# Designing a minibinder against YagU

The target is YagU, a membrane protein from Bacteroidota involved in acid resistance. The sequence used here may be one domain of it.

Target sequence: MNVKPIINAALTGTSAMTLFSYLISEKQEENFKEPFVLADLISRIRPSKLKSDAAVEGWGLHFLVGFMFASGYHKLWNSGKVKPGLISGSLLGAASGLVGIMVWKAVFKFHPNPPTKSLKKYFGHLLLSHVVFGAFAGLGYKPKAEVIQPDIY

The site is a largely helical, hydrophobic surface with lysines at both ends. A 70-residue minibinder meets it with two helices.

Starting binder: SELARRIRRAGRRVGATLAAAVRQILDDDDLEEEGELTAEDDLRLPQSVLDFIDAVIEFLELLQEADEAQ

Backbone model:
């Protein structure tokens, strides 16, 4: 498996998504920052751990999820049937955002104290932030150039 | 021109399925205040989301096909 394009896509996409979420959180005066929303969830599920460790786990999970989505996009981009880039990344990001909304909708049923007061606003943010993720993952996905093994002679 | 018609149809389907998926997620069973009714059913992806994913893949494949046709 060629993981370097997947890692580049995940890092580029997650970084862009996180920046977007920080900006929206400031504008909306709500906490839409994915690592901290995840950290809060982790703290509620595993109260036996030191709560200061939840932030590290939130960041770790945030990037892990980004890598998982980028791996899925990689399968499609590497098939030769779909061109990587901004267009395909944005549309795949929208699909990922819908999945994210469904996951968080289910999570909030088990944890009726969500981290934000407006679920519809937060779900709208999830969709847009994942579109941002996908778009930049598509720009950061650079399939390996053909392996050039010059004859060493 | 047949490929162009397929692309336009697929693009319209992408938009329509996205709108349907968003409406279903945001309106249908938002957060049930007392909802214990069918928690297991809420873990399935709704058909509108699956339809959107299929529409996106079809649309993107058609765009690639058009690009290869020169």
């Amino acid at each position: 498996m060629n993981v370097k394009p997947i890692i580049n896509a995940a890092l580029t996409g997650t970084s862009a998504m996180t920046l977007f979420s920080y900006l929206i959180s400031e504008k909306q005066e709500e906490n839409f920052k994915e690592p901290f929303v995840l950290a809060d969830l982790i703290s509620r599920i595993r109260p036996s751990k030191l709560k200061s460790d939840a932030a590290v786990e939130g960041w770790g999970l945030h990037f892990l999820v980004g890598f998982m989505f980028a791996s899925g996009y990689h399968k499609l981009w590497n098939s030769g049937k779909v061109k990587p880039g901004l267009i395909s990344g944005s549309l795949l990001g929208a699909a990922s955002g819908l999945v994210g909304i469904m996951v968080w909708k289910a999570v909030f049923k088990f944890h009726p104290n969500p981290p934000t007061k407006s679920l519809k606003k937060y779900f709208g943010h999830l969709l847009l932030s994942h579109v941002v993720f996908g778009a930049f993952a598509g720009l950061g996905y650079k399939p390996k150039a053909e392996v050039i093994q010059p004859d060493i002679y | 021109s047949e490929l162009a018609r397929r692309i336009r149809r697929a693009g319209r389907r992408v938009g329509a399925t996205l709108a349907a998926a968003v409406r279903q997620i945001l309106d249908d069973d938002d957060l049930e205040e007392e909802g214990e009714l069918t928690a297991e059913d809420d873990l399935r992806l709704p058909q509108s989301v699956l339809d959107f994913i299929d529409a996106v893949i079809e649309f993107l494949e058609l765009l690639q096909e058009a690009d290869e046709a020169q």

Below, residues numbered up to 70 belong to the binder, and higher numbers to the target. Initially, binder helix 2 runs along the target from K109, past M102, L98 and L91, to the loop at K81. Helix 1 reaches L98, I101, K105, L119 and F123, among others. All structures and binding outcomes here are computed predictions, with no measurements behind them.

## Step 1: I25M + E68Q

The predicted verdict on I25M + E68Q is detrimental. I25, in helix 1, nestles against target L98, I101 and M102, while E68, in helix 2, only grazes G80. The variant cannot be placed reliably on the target. A flexible methionine may fit less well than a branched isoleucine, but the two mutations are not separated.

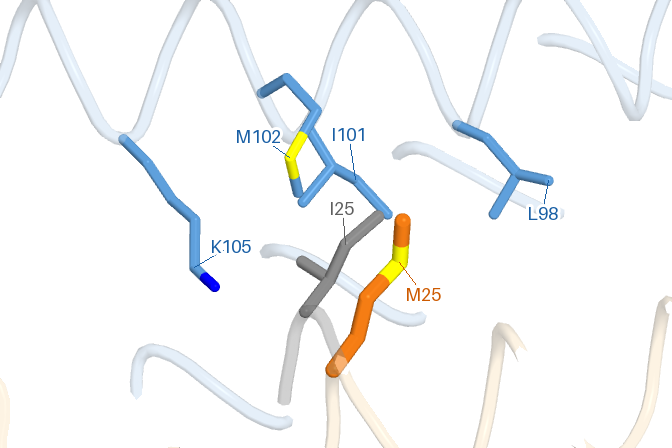
I25M beside target L98, I101, M102 and K105, with the old side chain gray, the new one orange and target residues blue. Here and below, any dashes link polar atoms that lie close in one sampled model; the text follows the consensus of the predictions, so the two can differ.

## Step 2: V56I

V56I appears to impair predicted binding. V56, in helix 2, rests on target L91, and with isoleucine no dependable binding arrangement emerges. The difference is a single carbon, which suggests there is little spare room here.

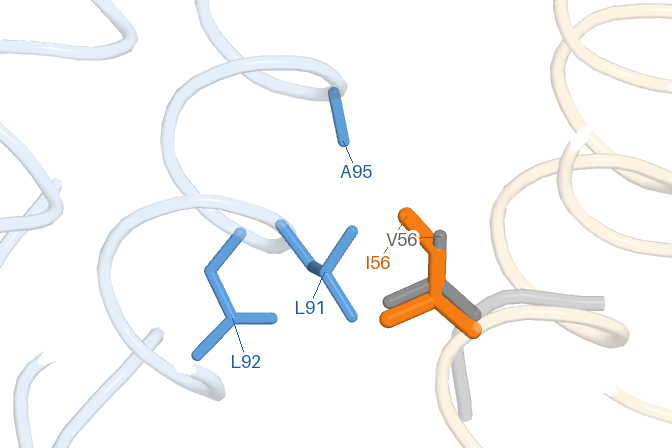
V56I with target L91, L92 and A95.

## Step 3: D51P

Following D51P, modelled binding is essentially unaltered. Neither residue keeps a target contact, and elsewhere D28 trades a backbone hydrogen bond to K105 for a salt bridge. Proline usually disturbs a helix, yet helix 2 seems to tolerate this one. The starting binder remains the best design so far.

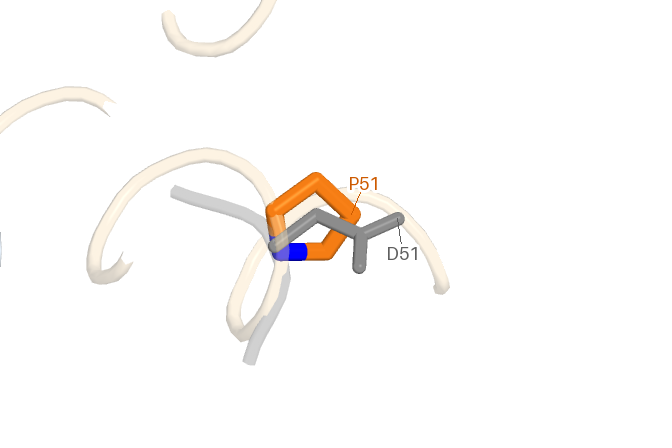
D51P, with no target residue near enough to draw.

## Step 4: R44W + E61Q

R44W + E61Q is expected to come out behind the best design so far. In helix 2, R44 brushes target M102 and E61 lies against K81. The mutations remove two charges and add a bulky ring, but the variant's placement is too uncertain to show which matters.

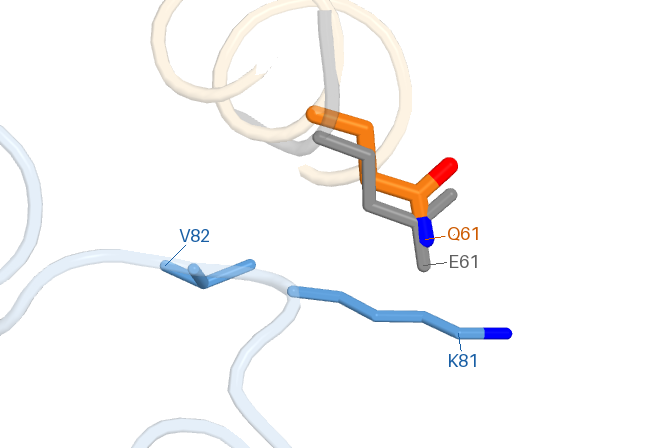
E61Q with target K81 and V82.

## Step 5: L26M + P46F

For L26M + P46F, the computed verdict is strongly beneficial. In helix 1, residue 26 moves from target F123 to K120, where it also makes a backbone hydrogen bond. In helix 2, F46 touches M102 as proline did. V49 gains M102 and D28 gains a salt bridge to K105, while I25 loses L98, M102 and its backbone hydrogen bond to K105.

An aromatic ring may offer the target methionine a broader surface, and replacing proline may steady the helix, although this step alone cannot assign credit. Both mutations are carried forward.

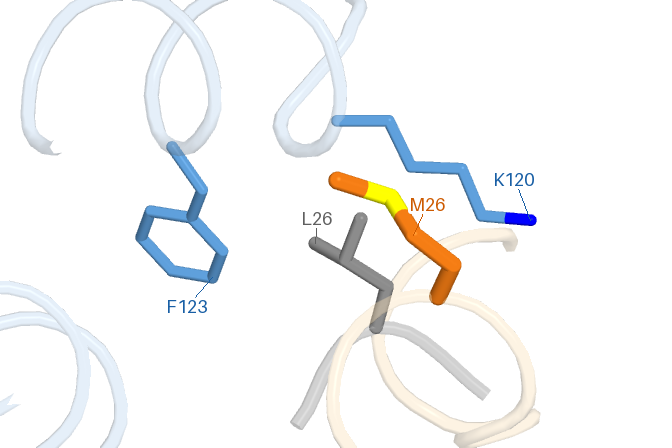
L26M with target K120 and F123.

## Step 6: D30Q + L60W

D30Q + L60W appears to impair modelled binding severely. D30, in helix 1, has no lasting partner at this stage, whereas L60, in helix 2, fits among target V82, S88 and L91. The variant finds no convincing position. Crowding by tryptophan is plausible, though D30Q may contribute.

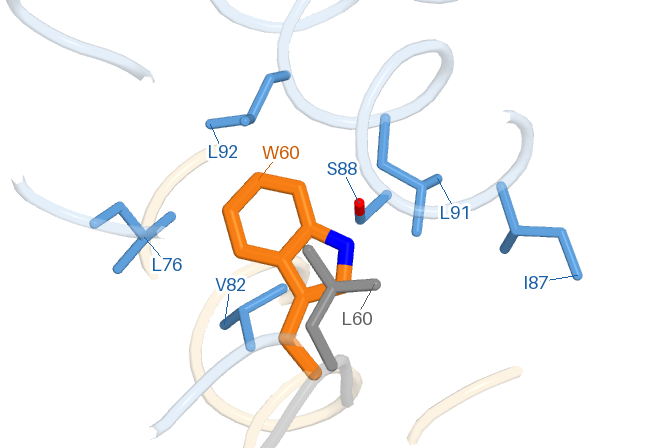
L60W with target L76, V82, I87, S88, L91 and L92.

## Step 7: E32L + L37R

Following E32L + L37R, predicted binding is about the same. L32 gives helix 1 contacts with target F108 and L119 that glutamate lacked. In the binder's loop, L37 leaned on K109, whereas R37 puts a positive charge near K105. The D28 salt bridge and the contact between L31 and L119 disappear. Gains and losses may cancel, and the pair is not kept.

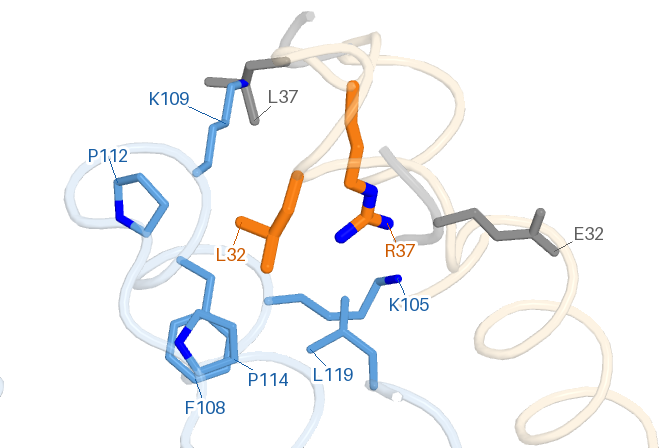
E32L + L37R, with the old binder laid onto the new pose, beside target K105, F108, K109, P112, P114 and L119.

## Step 8: E61I

E61I is expected to finish level with the best design so far. Glutamate lies against target K81, while isoleucine only skims K81 and V82, and neighboring L60 picks up L92. The negative charge therefore seems dispensable, although E61 stays.

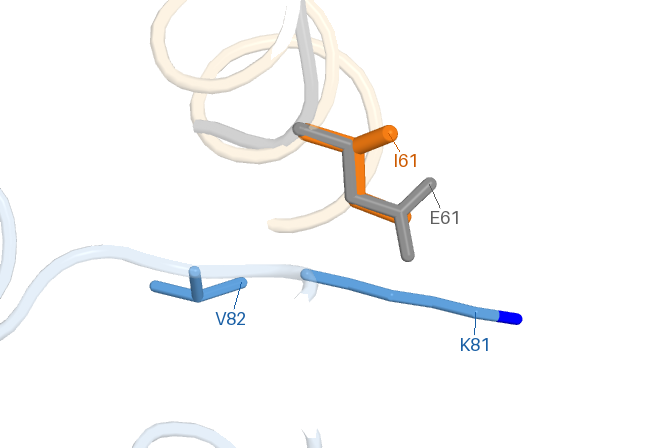
E61I with target K81 and V82.

## Step 9: F52I

The prediction for F52I is strongly detrimental. F52, in the middle of helix 2, covers target A94, A95 and L98, and the variant has no well-defined bound position. The two small alanines probably leave a shallow hollow that a ring fills and a shorter, branched side chain cannot.

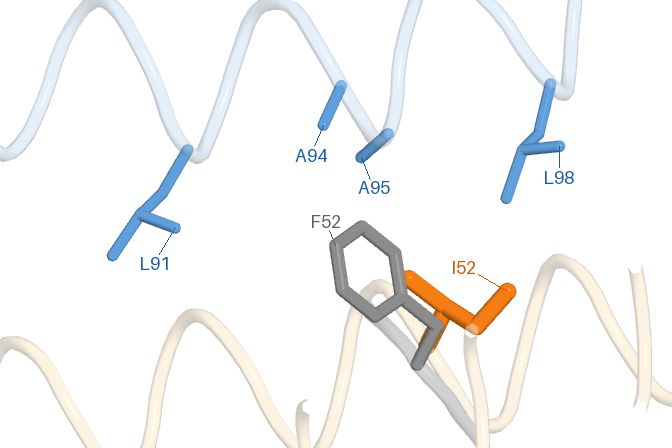
F52I with target L91, A94, A95 and L98.

## Step 10: L45F + L60K

L45F + L60K appears to weaken predicted binding greatly. In helix 2, L45 meets target M102, and L60 meets V82, S88 and L91. The new contacts cannot be assigned with confidence. Burying a lysine in mostly nonpolar surroundings is generally costly, but the larger residue at 45 could also be responsible.

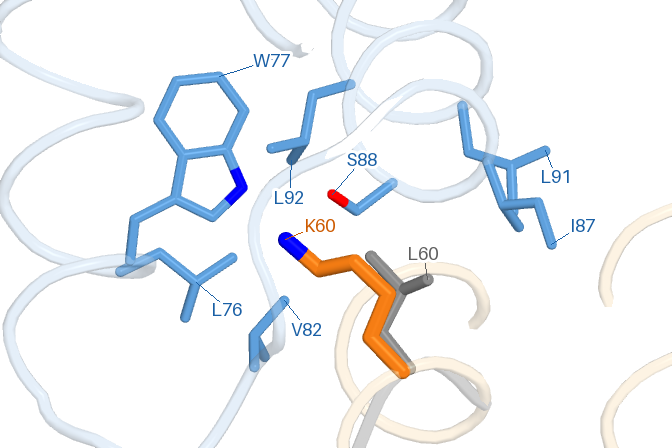
L60K, with the variant laid onto the earlier pose, beside target L76, W77, V82, I87, S88, L91 and L92.

## Step 11: D28Y

Following D28Y, computed binding is sharply reduced. In helix 1, tyrosine still touches target K105 and adds a hydrogen bond to K109, while the K105 salt bridge passes from residue 28 to D29. Meanwhile, A21 loses its packing against L98, M26 against K120, and L31 against L119. Since step 7 loses the D28 bridge at no net cost, the ring may do its harm by displacing helix 1.

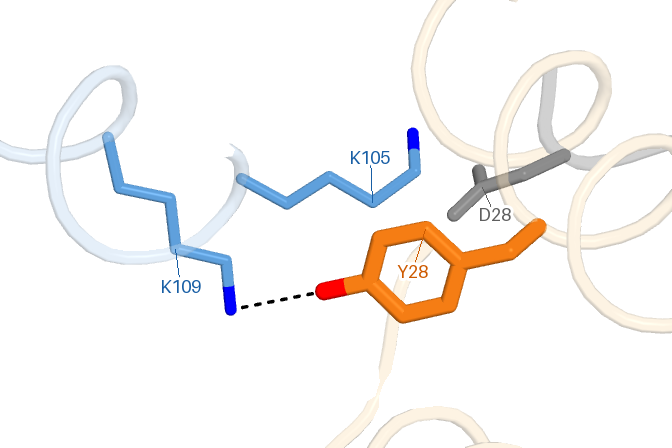
D28Y with target K105 and K109.

## Step 12: D27R

D27R is predicted to come out ahead of the best design so far. Neither side chain at this helix 1 position holds on to the target. However, D30 gains a salt bridge to K120, while L31 leaves L119. The benefit seems indirect, perhaps because arginine eases repulsion within a run of binder aspartates. D27R is carried forward.

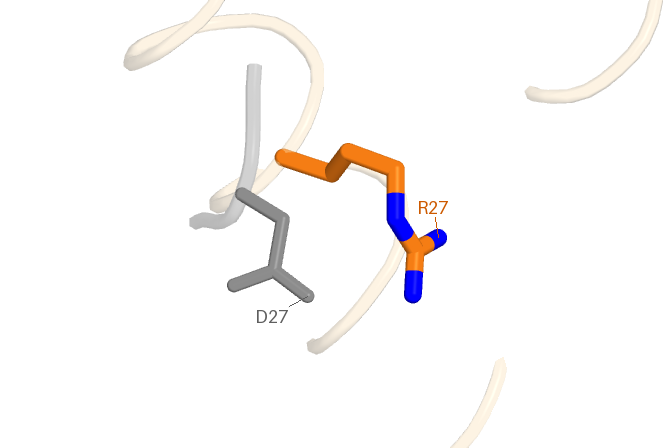
D27R, with no target residue close enough to show.

## Step 13: D30E + V56Y

The modelled verdict on D30E + V56Y is strongly detrimental. The mutations alter both the salt-bridge partner of target K120 and the valine resting on L91, and no trustworthy complex results. Tyrosine may overfill a space where even isoleucine fares poorly, though the longer acid at 30 is not tested alone.

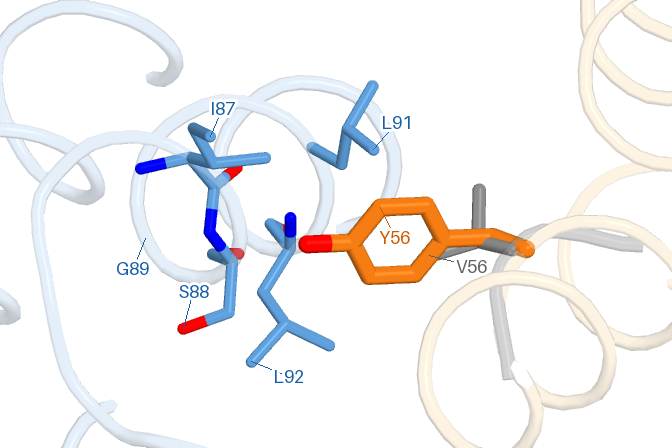
V56Y, with the variant laid onto the earlier pose, beside target I87, S88, G89, L91 and L92.

## Step 14: D29V

D29V appears to improve predicted binding. D29, in helix 1, forms a salt bridge with target K105 and lies against K120 and F123. Valine gives up the bridge, keeps the other two neighbors and adds L119. I25 also reaches F123, and D42 now pairs with K105. A nonpolar side chain probably suits this leucine and phenylalanine patch better, especially when another acid can serve the lysine. D29V is carried forward.

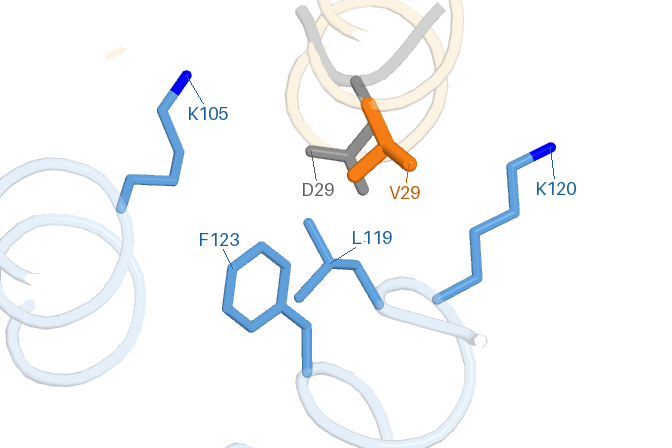
D29V with target K105, L119, K120 and F123.

## Step 15: S48F

Following S48F, computed binding is little changed. Neither residue at this helix 2 position engages the target steadily, although L18 gains a contact with L98. A hydrophobic ring without a partner seems to add little, and it is not kept.

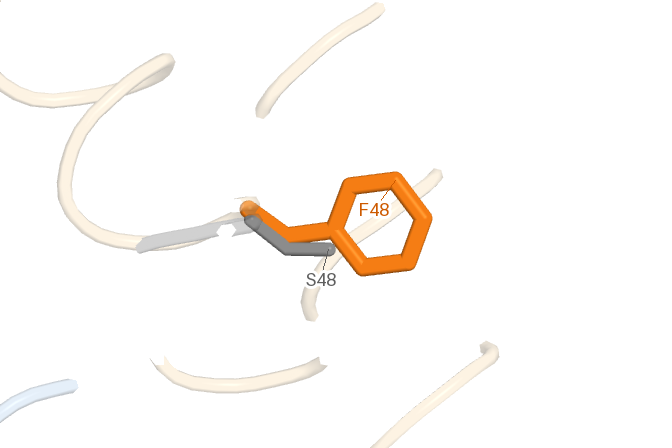
S48F, with no target residue within drawing distance.

## Step 16: M26L

M26L is expected to draw level with the best design so far. Both side chains rest on target K120, and M26 stays. Because this reverses half of step 5 without evident cost, P46F is the likelier source of that gain, although the surrounding sequence has since changed.

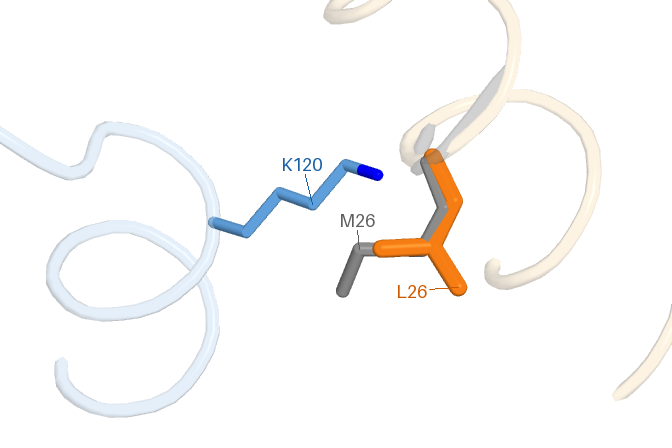
M26L with target K120.

## Step 17: G11A + Q64N

G11A + Q64N is predicted to be inconsequential. Residue 11, in helix 1, has no stable target contact in either form. In helix 2, N64 keeps glutamine's contact with K81 and adds hydrogen bonds to the backbone of G80 and K81. These may merely replace bonds to water, and the pair is set aside.

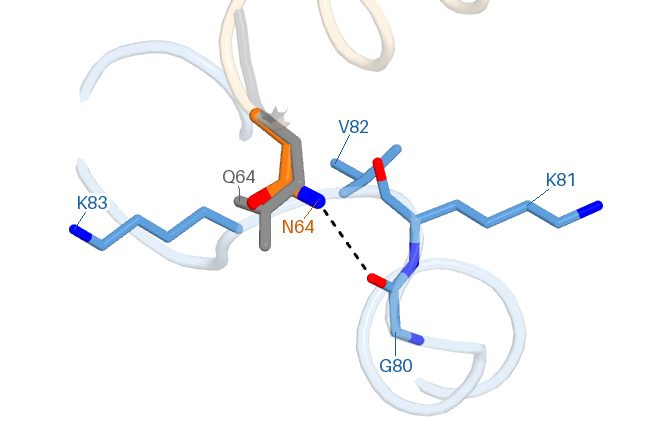
Q64N with target G80, K81, V82 and K83.

## Step 18: Q64W + D67Y

Q64W + D67Y appears to have little effect on modelled binding. Where glutamine touches target K81, tryptophan spreads across G80 to K83 and hydrogen-bonds to the G80 backbone. Further along helix 2, Y67 only grazes K83, losing aspartate's salt bridge. The changes may offset each other, and neither is kept.

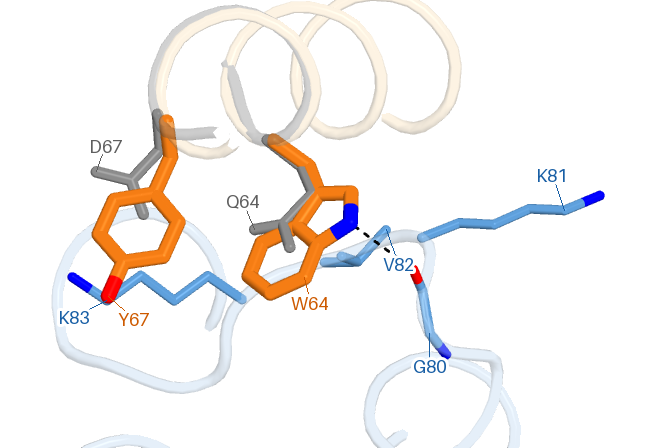
Q64W + D67Y with target G80, K81, V82 and K83.

## The resulting design

The best design overall carries L26M + D27R + D29V + P46F. It is predicted to bind far better than the start, with a confidently modelled interface.

Final binder: SELARRIRRAGRRVGATLAAAVRQIMRDVDLEEEGELTAEDDLRLFQSVLDFIDAVIEFLELLQEADEAQ

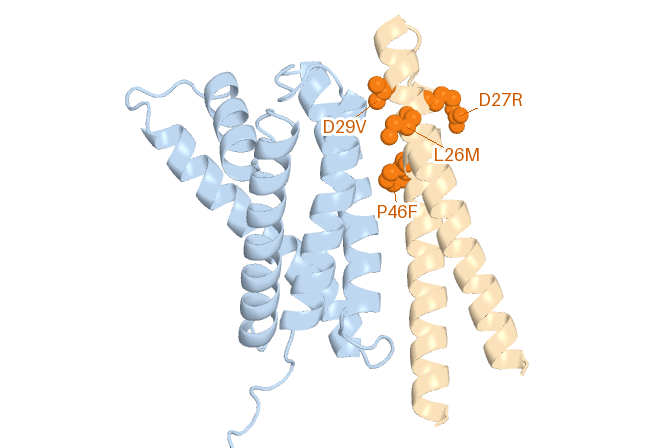
The whole final complex, with the target pale blue, the binder pale orange and side chains that differ from the start as orange spheres.

## What this target wants from a binder

The predictions favor a hydrophobic stripe on binder helix 2, with each side chain sized to its place. L45, V49 and probably an aromatic residue at 46 cover target M102. A ring at 52 lies over A94, A95 and L98, a small valine at 56 meets L91, and leucine at 60 fits among V82, S88 and L91.

On helix 1, they favor nonpolar residues: A21 against target L98, I25 against I101 and F123, and V29 against L119 and F123. Methionine and leucine serve equally at 26. Around this core, binder D28, D30, D42 and D67 pair with target lysines, while position 27 does better as arginine than as aspartate.

The predictions argue against enlarging V56, replacing the ring at 52 with isoleucine, or putting tyrosine at 28. Bulk or charge at 60 also looks unfavorable, though that evidence comes only from paired mutations. Extra contacts with the target loop around K81 bring no predicted gain in the variants tried.